# Nanobody contacts on a DUF3293 domain-containing protein

The target is the DUF3293 domain-containing protein from Opitutae bacterium.

Target sequence: MNREYFKTIFLIPKIPEFWPVEFAIITANNPMDVKLPDQENDLRNQKLFDKIRDKVFLNIVGSSPDRSHQEHSFALTCSIQEAIQIGEEFEQRAVFYVREGMLKLIECSSSKSQEMGSFEDRLLLG

Starting nanobody (numbered sequentially, like the target): EVQLLESGGGLVQPGGSLRLSCAASGRTSRIRRMAWFRQAPGKERELVSEIILGGIKNYADSVKGRFTISRDNSKNTLYLQMNSLKPEDTAVYYCNAQATVGLRVFEYWGQGTLVTVSS

All structures and binding outcomes here are computed predictions, and none has been measured in an experiment.

## CDR2 and the surrounding contacts

Round 1 tries L53W/I56W, and with both changes the binder is predicted to bind better than the starting design. In CDR2, L53 lies against target I9 and R122, whereas W53 meets target K7, D121 and R122. W56 keeps the contact I56 has with target P65 and also reaches K7. Broad rings can rest along the aliphatic stems of lysine and arginine, which may explain the gain, though neither tryptophan is tested alone. Both are carried forward.

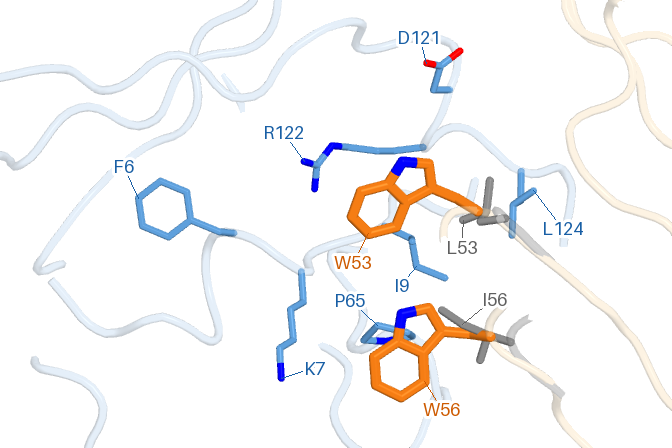
L53W/I56W near target K7, I9, P65, D121 and R122, with old side chains in gray, new ones in orange and target residues in blue. Throughout, dashed lines are the polar contacts of just the one model drawn; a bond that most other predictions lack is treated as absent in the text.

Round 2 makes E107Q, whose predicted effect is that binding gets neither stronger nor weaker. In CDR3, E107 only grazes target L125, and the neutral glutamine settles against it more fully. That extra contact seems to count for little, so E107 stays.

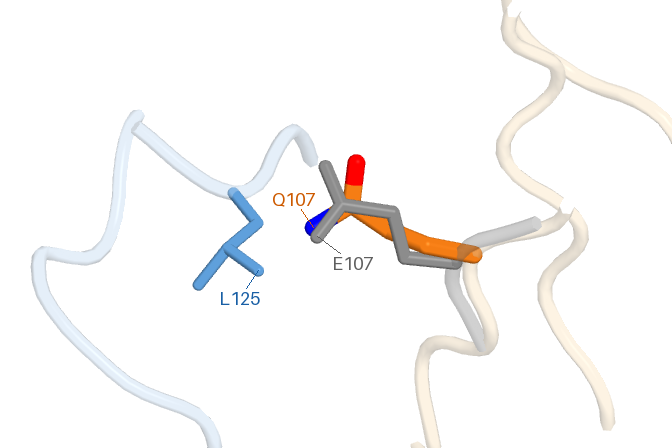
E107Q beside target L125.

Round 3 combines R33G/E107Y, which would seem to leave predicted affinity far lower than in the best design so far. R33 in CDR1 rests on target L124, despite being close to the like charge of target R67. Glycine removes that side chain, while tyrosine adds bulk beside target L125. The variant cannot be placed reliably, so its contacts are unknown and either change could be responsible.

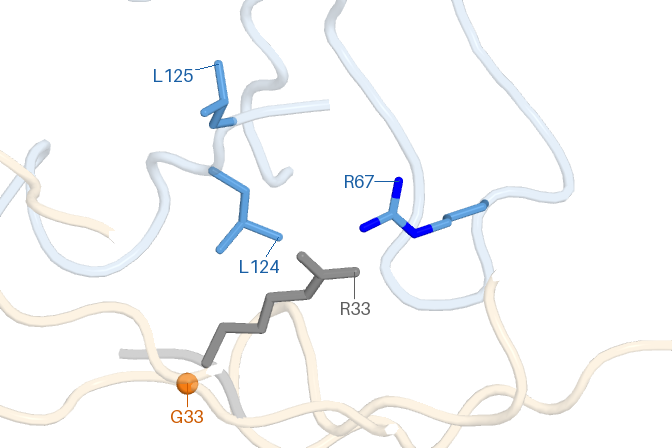
R33G overlaid on the earlier design's pose, with target R67, L124 and L125.

Round 4 concerns I52Y, and this binder is expected to hold the target far more loosely. I52 in CDR2 nestles against target P65 and L124, both nonpolar. No dependable binding geometry emerges with tyrosine, perhaps because its long, polar-tipped ring does not fit where the compact isoleucine does.

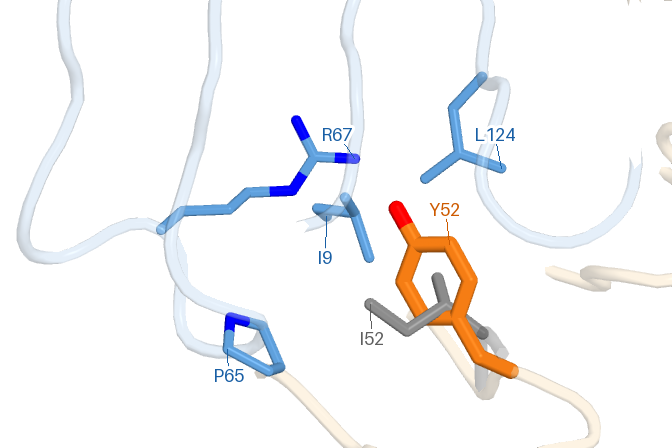
I52Y superimposed on the earlier design's pose, with target I9, P65, R67 and L124.

In round 5, the binder carrying W53K is severely impaired in modelled binding, and its position on the target becomes uncertain. Lysine could in principle pair with target D121. However, it gives up the ring's broad surface and brings a positive charge toward target K7 and R122, either of which could explain the loss.

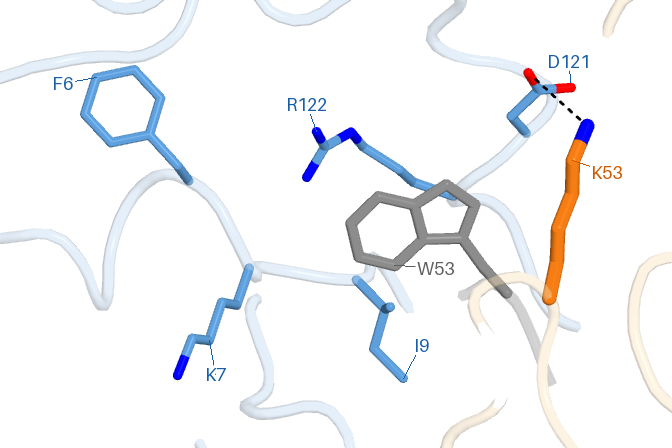
W53K among target K7, I9, D121 and R122.

Round 6 tests I52N, and the predicted effect is much weaker binding, again without a trustworthy pose. Asparagine is close to isoleucine in size but offers a polar amide to target P65 and L124. Taken with tyrosine, this suggests that the spot needs both modest size and nonpolar character. The best design so far is still the one from round 1.

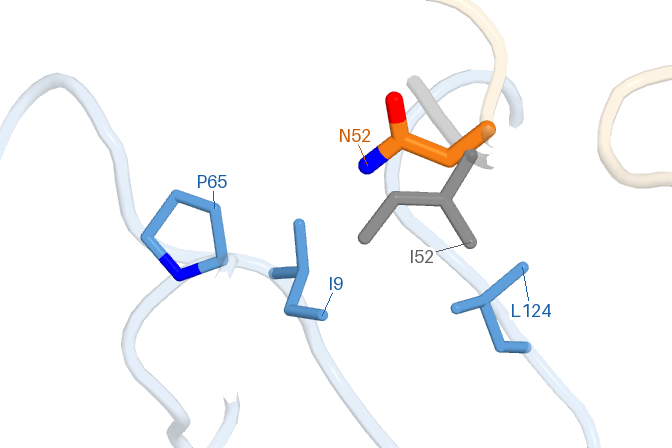
I52N placed on the earlier design's pose, with target I9, P65 and L124.

## CDR3 along the target's backbone

Round 7 introduces G102F/R104K, which appears to leave predicted affinity about where it was. Binder residue 102 hydrogen-bonds to target E120 through its backbone, something phenylalanine does as well as glycine. Neither arginine nor lysine at 104 has a lasting contact with the target. The backbone of binder L103 picks up a bond to E120, without evident benefit, and the pair is not kept.

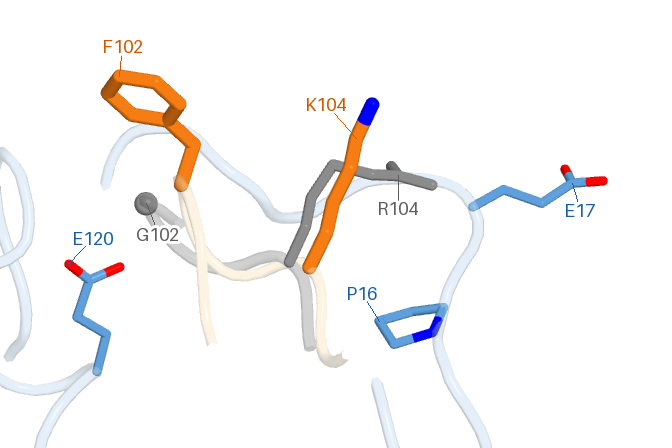
G102F/R104K with target P16, E17 and E120.

With T100N in round 8, the binder is predicted to bind more tightly than the best design so far. T100 simply leans on target E120, whereas N100 hydrogen-bonds to the backbone of both E120 and L123. Binder Q98 also gains a bond to the backbone of target L123 and a contact with L124.

An amide can both donate and accept hydrogen bonds, which suits exposed main chain. Asparagine plausibly secures CDR3 where the target passes from a helix into its C-terminal strand. T100N joins the two tryptophans.

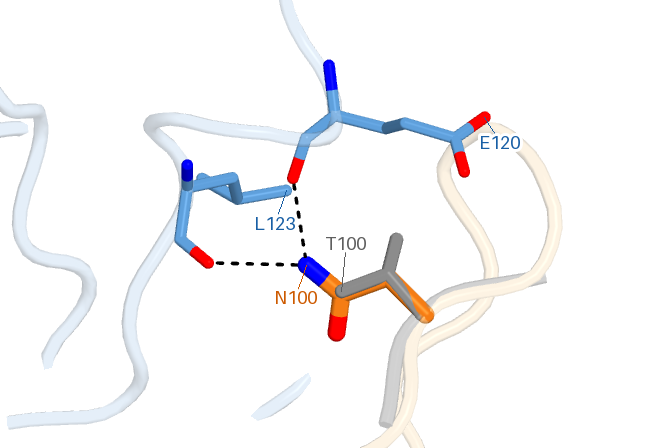
T100N next to target E120 and L123.

## The charged contacts

Round 9 gives the binder R33E/V101H, and its computed binding is badly impaired. Glutamate at 33 would replace a repulsion from target R67 with an attraction, but it also removes the arginine that lies on target L124. V101 in CDR3 only brushes target E120. With no credible pose for the variant, the loss cannot be assigned, but the more favorable charge pairing is not enough to carry this combination.

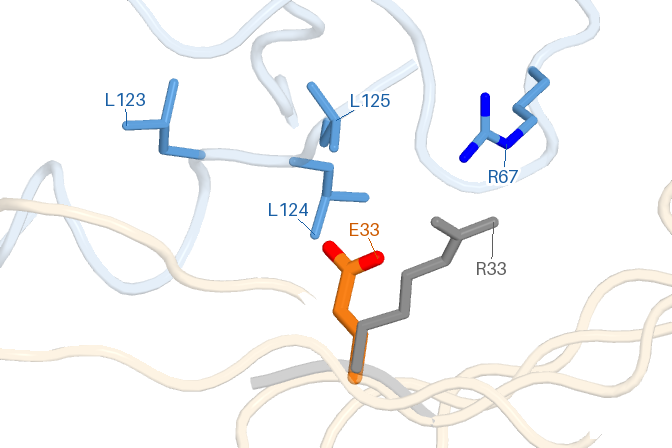
R33E overlaid on the earlier design's pose, with target R67, L123, L124 and L125.

Round 10 tries R30H/E50W, whose expected effect is far weaker binding. R30 in CDR1 forms a salt bridge with target E120, and E50 in CDR2 forms one with target R67. Histidine is shorter and mostly neutral, while tryptophan is bulky and uncharged, so probably neither bridge survives. The complex is too uncertain to show which change matters more.

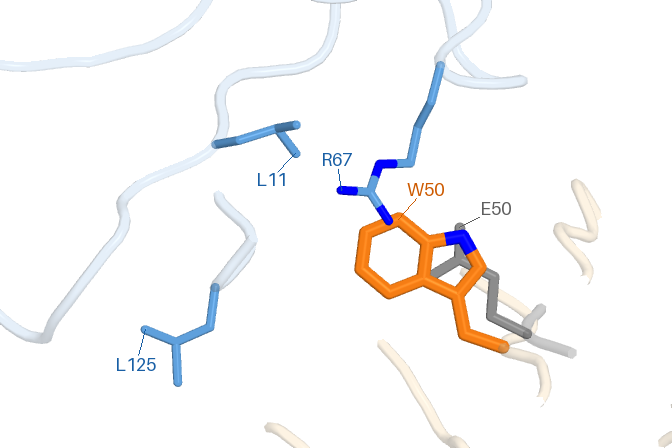
E50W with target L11, R67 and L125.

## The hydrophobic patch under CDR3

Round 11 makes V105F, which would seem to leave predicted affinity lower. In the best design so far, V105 touches target I15 and L123. Phenylalanine keeps these and spreads onto target I12, L124 and L125. The longer contact list does not explain the loss, although the ring may crowd a space that valine already fills well.

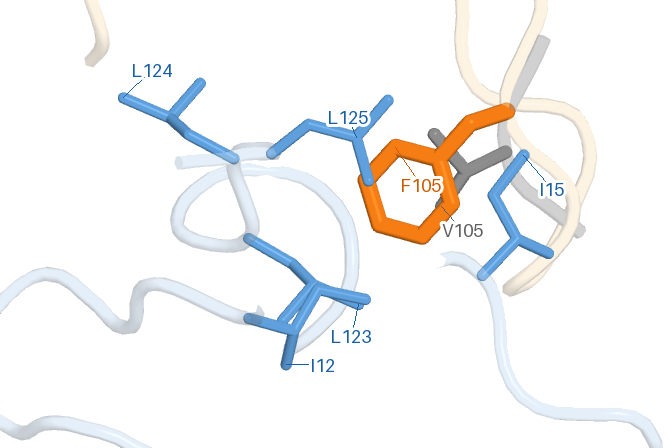
V105F against target I12, I15, L123, L124 and L125.

Round 12 pairs G102I/V105L, and this binder too is expected to bind more loosely. L105 adds target I12 to valine's contacts, and I102 preserves the backbone bond to target E120. Binder L103 now touches E120 and bonds to it through its own backbone, while binder R32 loses its salt bridge to E120. The result fits a preference for a small side chain at 105, but G102I may contribute. The round 8 design remains the best so far.

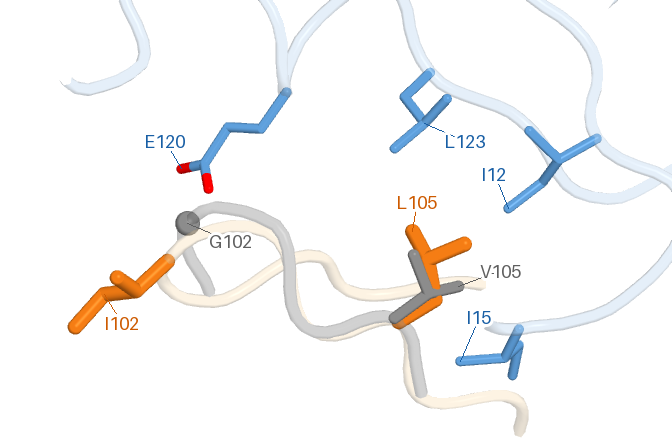
G102I/V105L with target I12, I15, E120 and L123.

## CDR1 and the neighboring loops

Carrying R32E/W53Y in round 13, the binder is greatly impaired in predicted binding and has no well-defined pose. R32 forms salt bridges with target E120 and D121, so glutamate would face acids with another acid. Tyrosine also offers less ring surface than tryptophan to target K7, D121 and R122. Repulsion is a reasonable suspect, but the two changes are not separated.

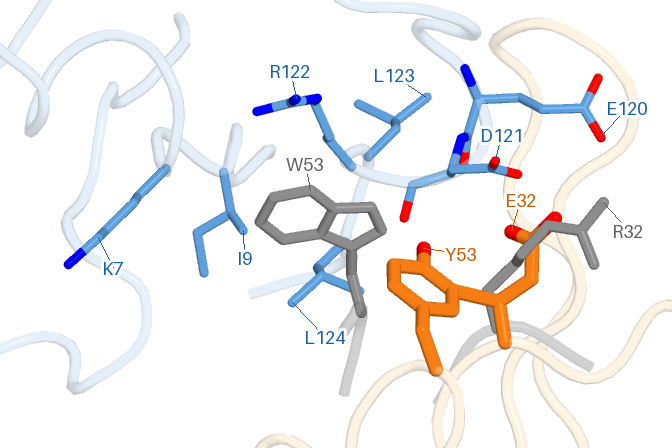
R32E/W53Y superimposed on the earlier design's pose, with target K7, I9, E120, D121, R122 and L124.

Round 14 tests R33W/L103W, and binding is predicted to get much weaker. L103 in CDR3 sits against target W19 and F119, with a backbone hydrogen bond to W19. Tryptophan could overfill that spot, or could be a poor substitute for the flexible R33 over target L124. The modelled complex is too unreliable to tell.

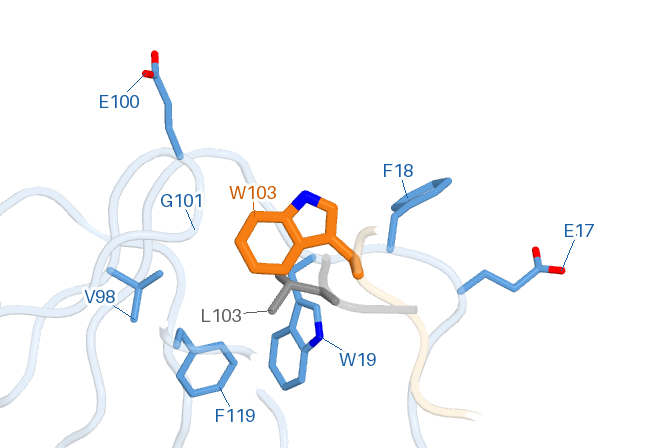
L103W near target F18, W19 and F119.

Round 15 brings R33S/Q98D, which seems to leave computed affinity far lower, with no settled placement on the target. Q98 hydrogen-bonds to the backbone of target L123 and L125 and touches L124. Aspartate is shorter and cannot donate hydrogen bonds as an amide does, while serine lacks the reach of R33. Both changes could loosen the hold on the same target strand.

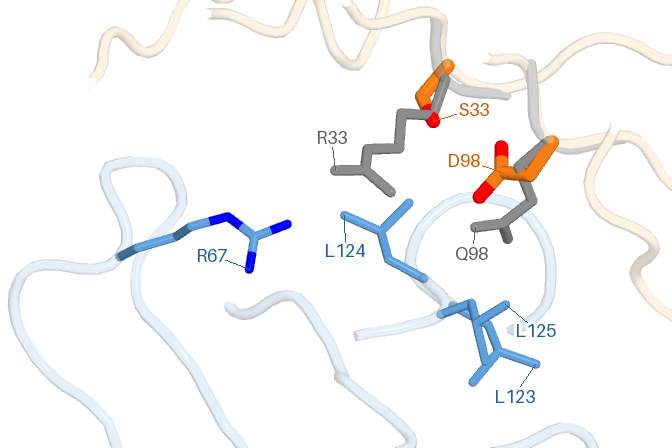
R33S/Q98D placed on the earlier design's pose, with target R67, L123, L124 and L125.

With R32V/L103V in round 16, the binder is predicted to bind more tightly than the best design so far. V32 still touches target D121 but gives up arginine's salt bridges to E120 and D121. V103 keeps leucine's contacts with target W19 and F119, including the backbone bond.

These contacts do not explain the gain, and neither valine can be credited alone. They do show that the bridges from position 32 are dispensable in this combination, perhaps because exposed ion pairs barely repay the cost of shedding water. Both changes are carried forward.

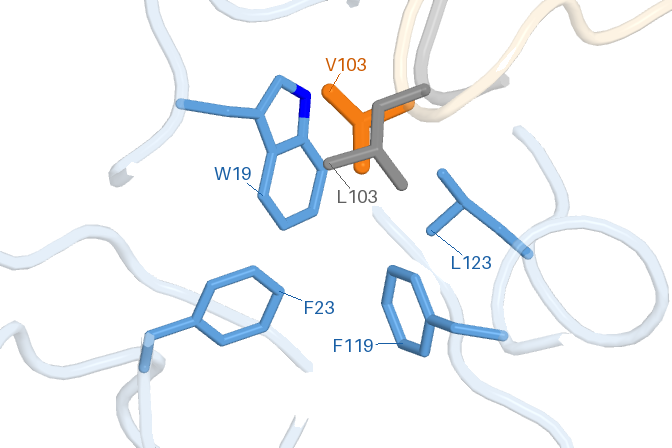
L103V with target W19, F23, F119 and L123.

In round 17, the binder carrying N100L/R104Q is severely impaired in modelled binding and cannot be positioned with confidence. Leucine's side chain cannot make the hydrogen bonds from N100 to the backbone of target E120 and L123. Since R104 has no persistent target contact, N100L is the likelier cause, though it is not tested alone.

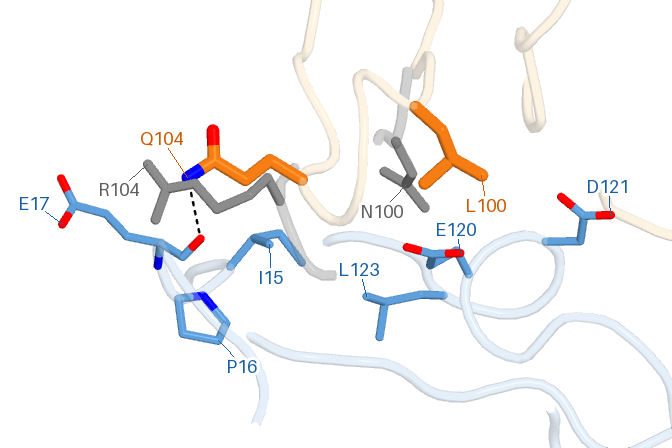
N100L/R104Q with target I15, P16, E17, E120, D121 and L123.

Round 18 tries V32W/R33L, and the predicted effect is far weaker binding, with no convincing pose. In the best design so far, R33 lies on target L124 and also hydrogen-bonds to the backbone of L125. Leucine might preserve the nonpolar contact but not the bond, and tryptophan at 32 may be too large beside target D121. The pair is dropped.

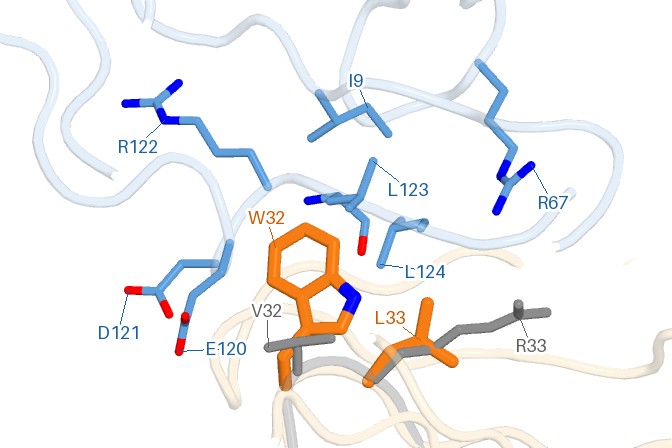
V32W/R33L overlaid on the earlier design's pose, with target R67, E120, D121, R122, L123 and L124.

## What this target wants from a binder

The best design overall comes from round 16 and carries R32V/L53W/I56W/T100N/L103V. It is predicted to bind far better than the starting design, with a confidently modelled interface.

Final sequence: EVQLLESGGGLVQPGGSLRLSCAASGRTSRIVRMAWFRQAPGKERELVSEIIWGGWKNYADSVKGRFTISRDNSKNTLYLQMNSLKPEDTAVYYCNAQANVGVRVFEYWGQGTLVTVSS

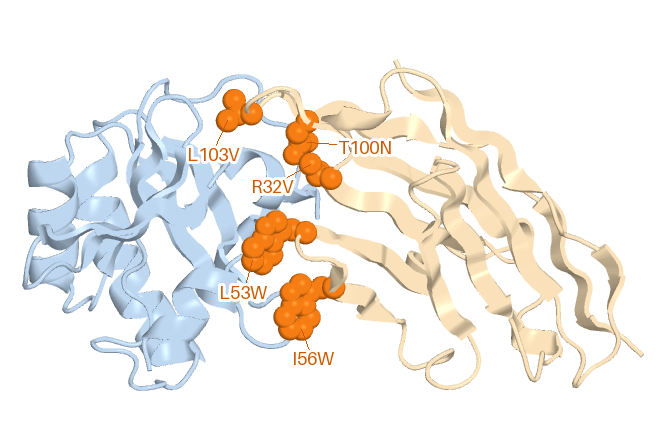
The whole final complex, with the target in pale blue, the binder in pale orange and side chains that differ from the start as orange spheres.

The predictions favor a binder that hydrogen-bonds to the target's backbone between E120 and L125. The amides of binder N100 and Q98 do this, with N100 the only gain traced to a single change. Binder R33 joins them and covers target L124. Every variant replacing it fares much worse, although each also carries a second change.

In CDR2, they favor compact, nonpolar I52 against target I9, P65 and L124. Beside it, W53 lies over target K7, D121 and R122, and W56 over P65. Binder N58 bonds to the backbone of target P65. The salt bridges from binder E50 to target R67 and from binder R30 to target E120 look worth keeping, though they are only tested together.

Elsewhere, small nonpolar side chains suit the modelled interface: binder V105 on target I15 and L123, V103 on target W19 and F119, and V32 beside target D121. Binder positions 102, 104 and 107 tolerate some substitutions without predicted benefit.

The predictions argue against tyrosine or asparagine at binder position 52, lysine at 53 and extra bulk at 105. Less certainly, they also disfavor an acid at 32 and the loss of either amide at 98 or 100.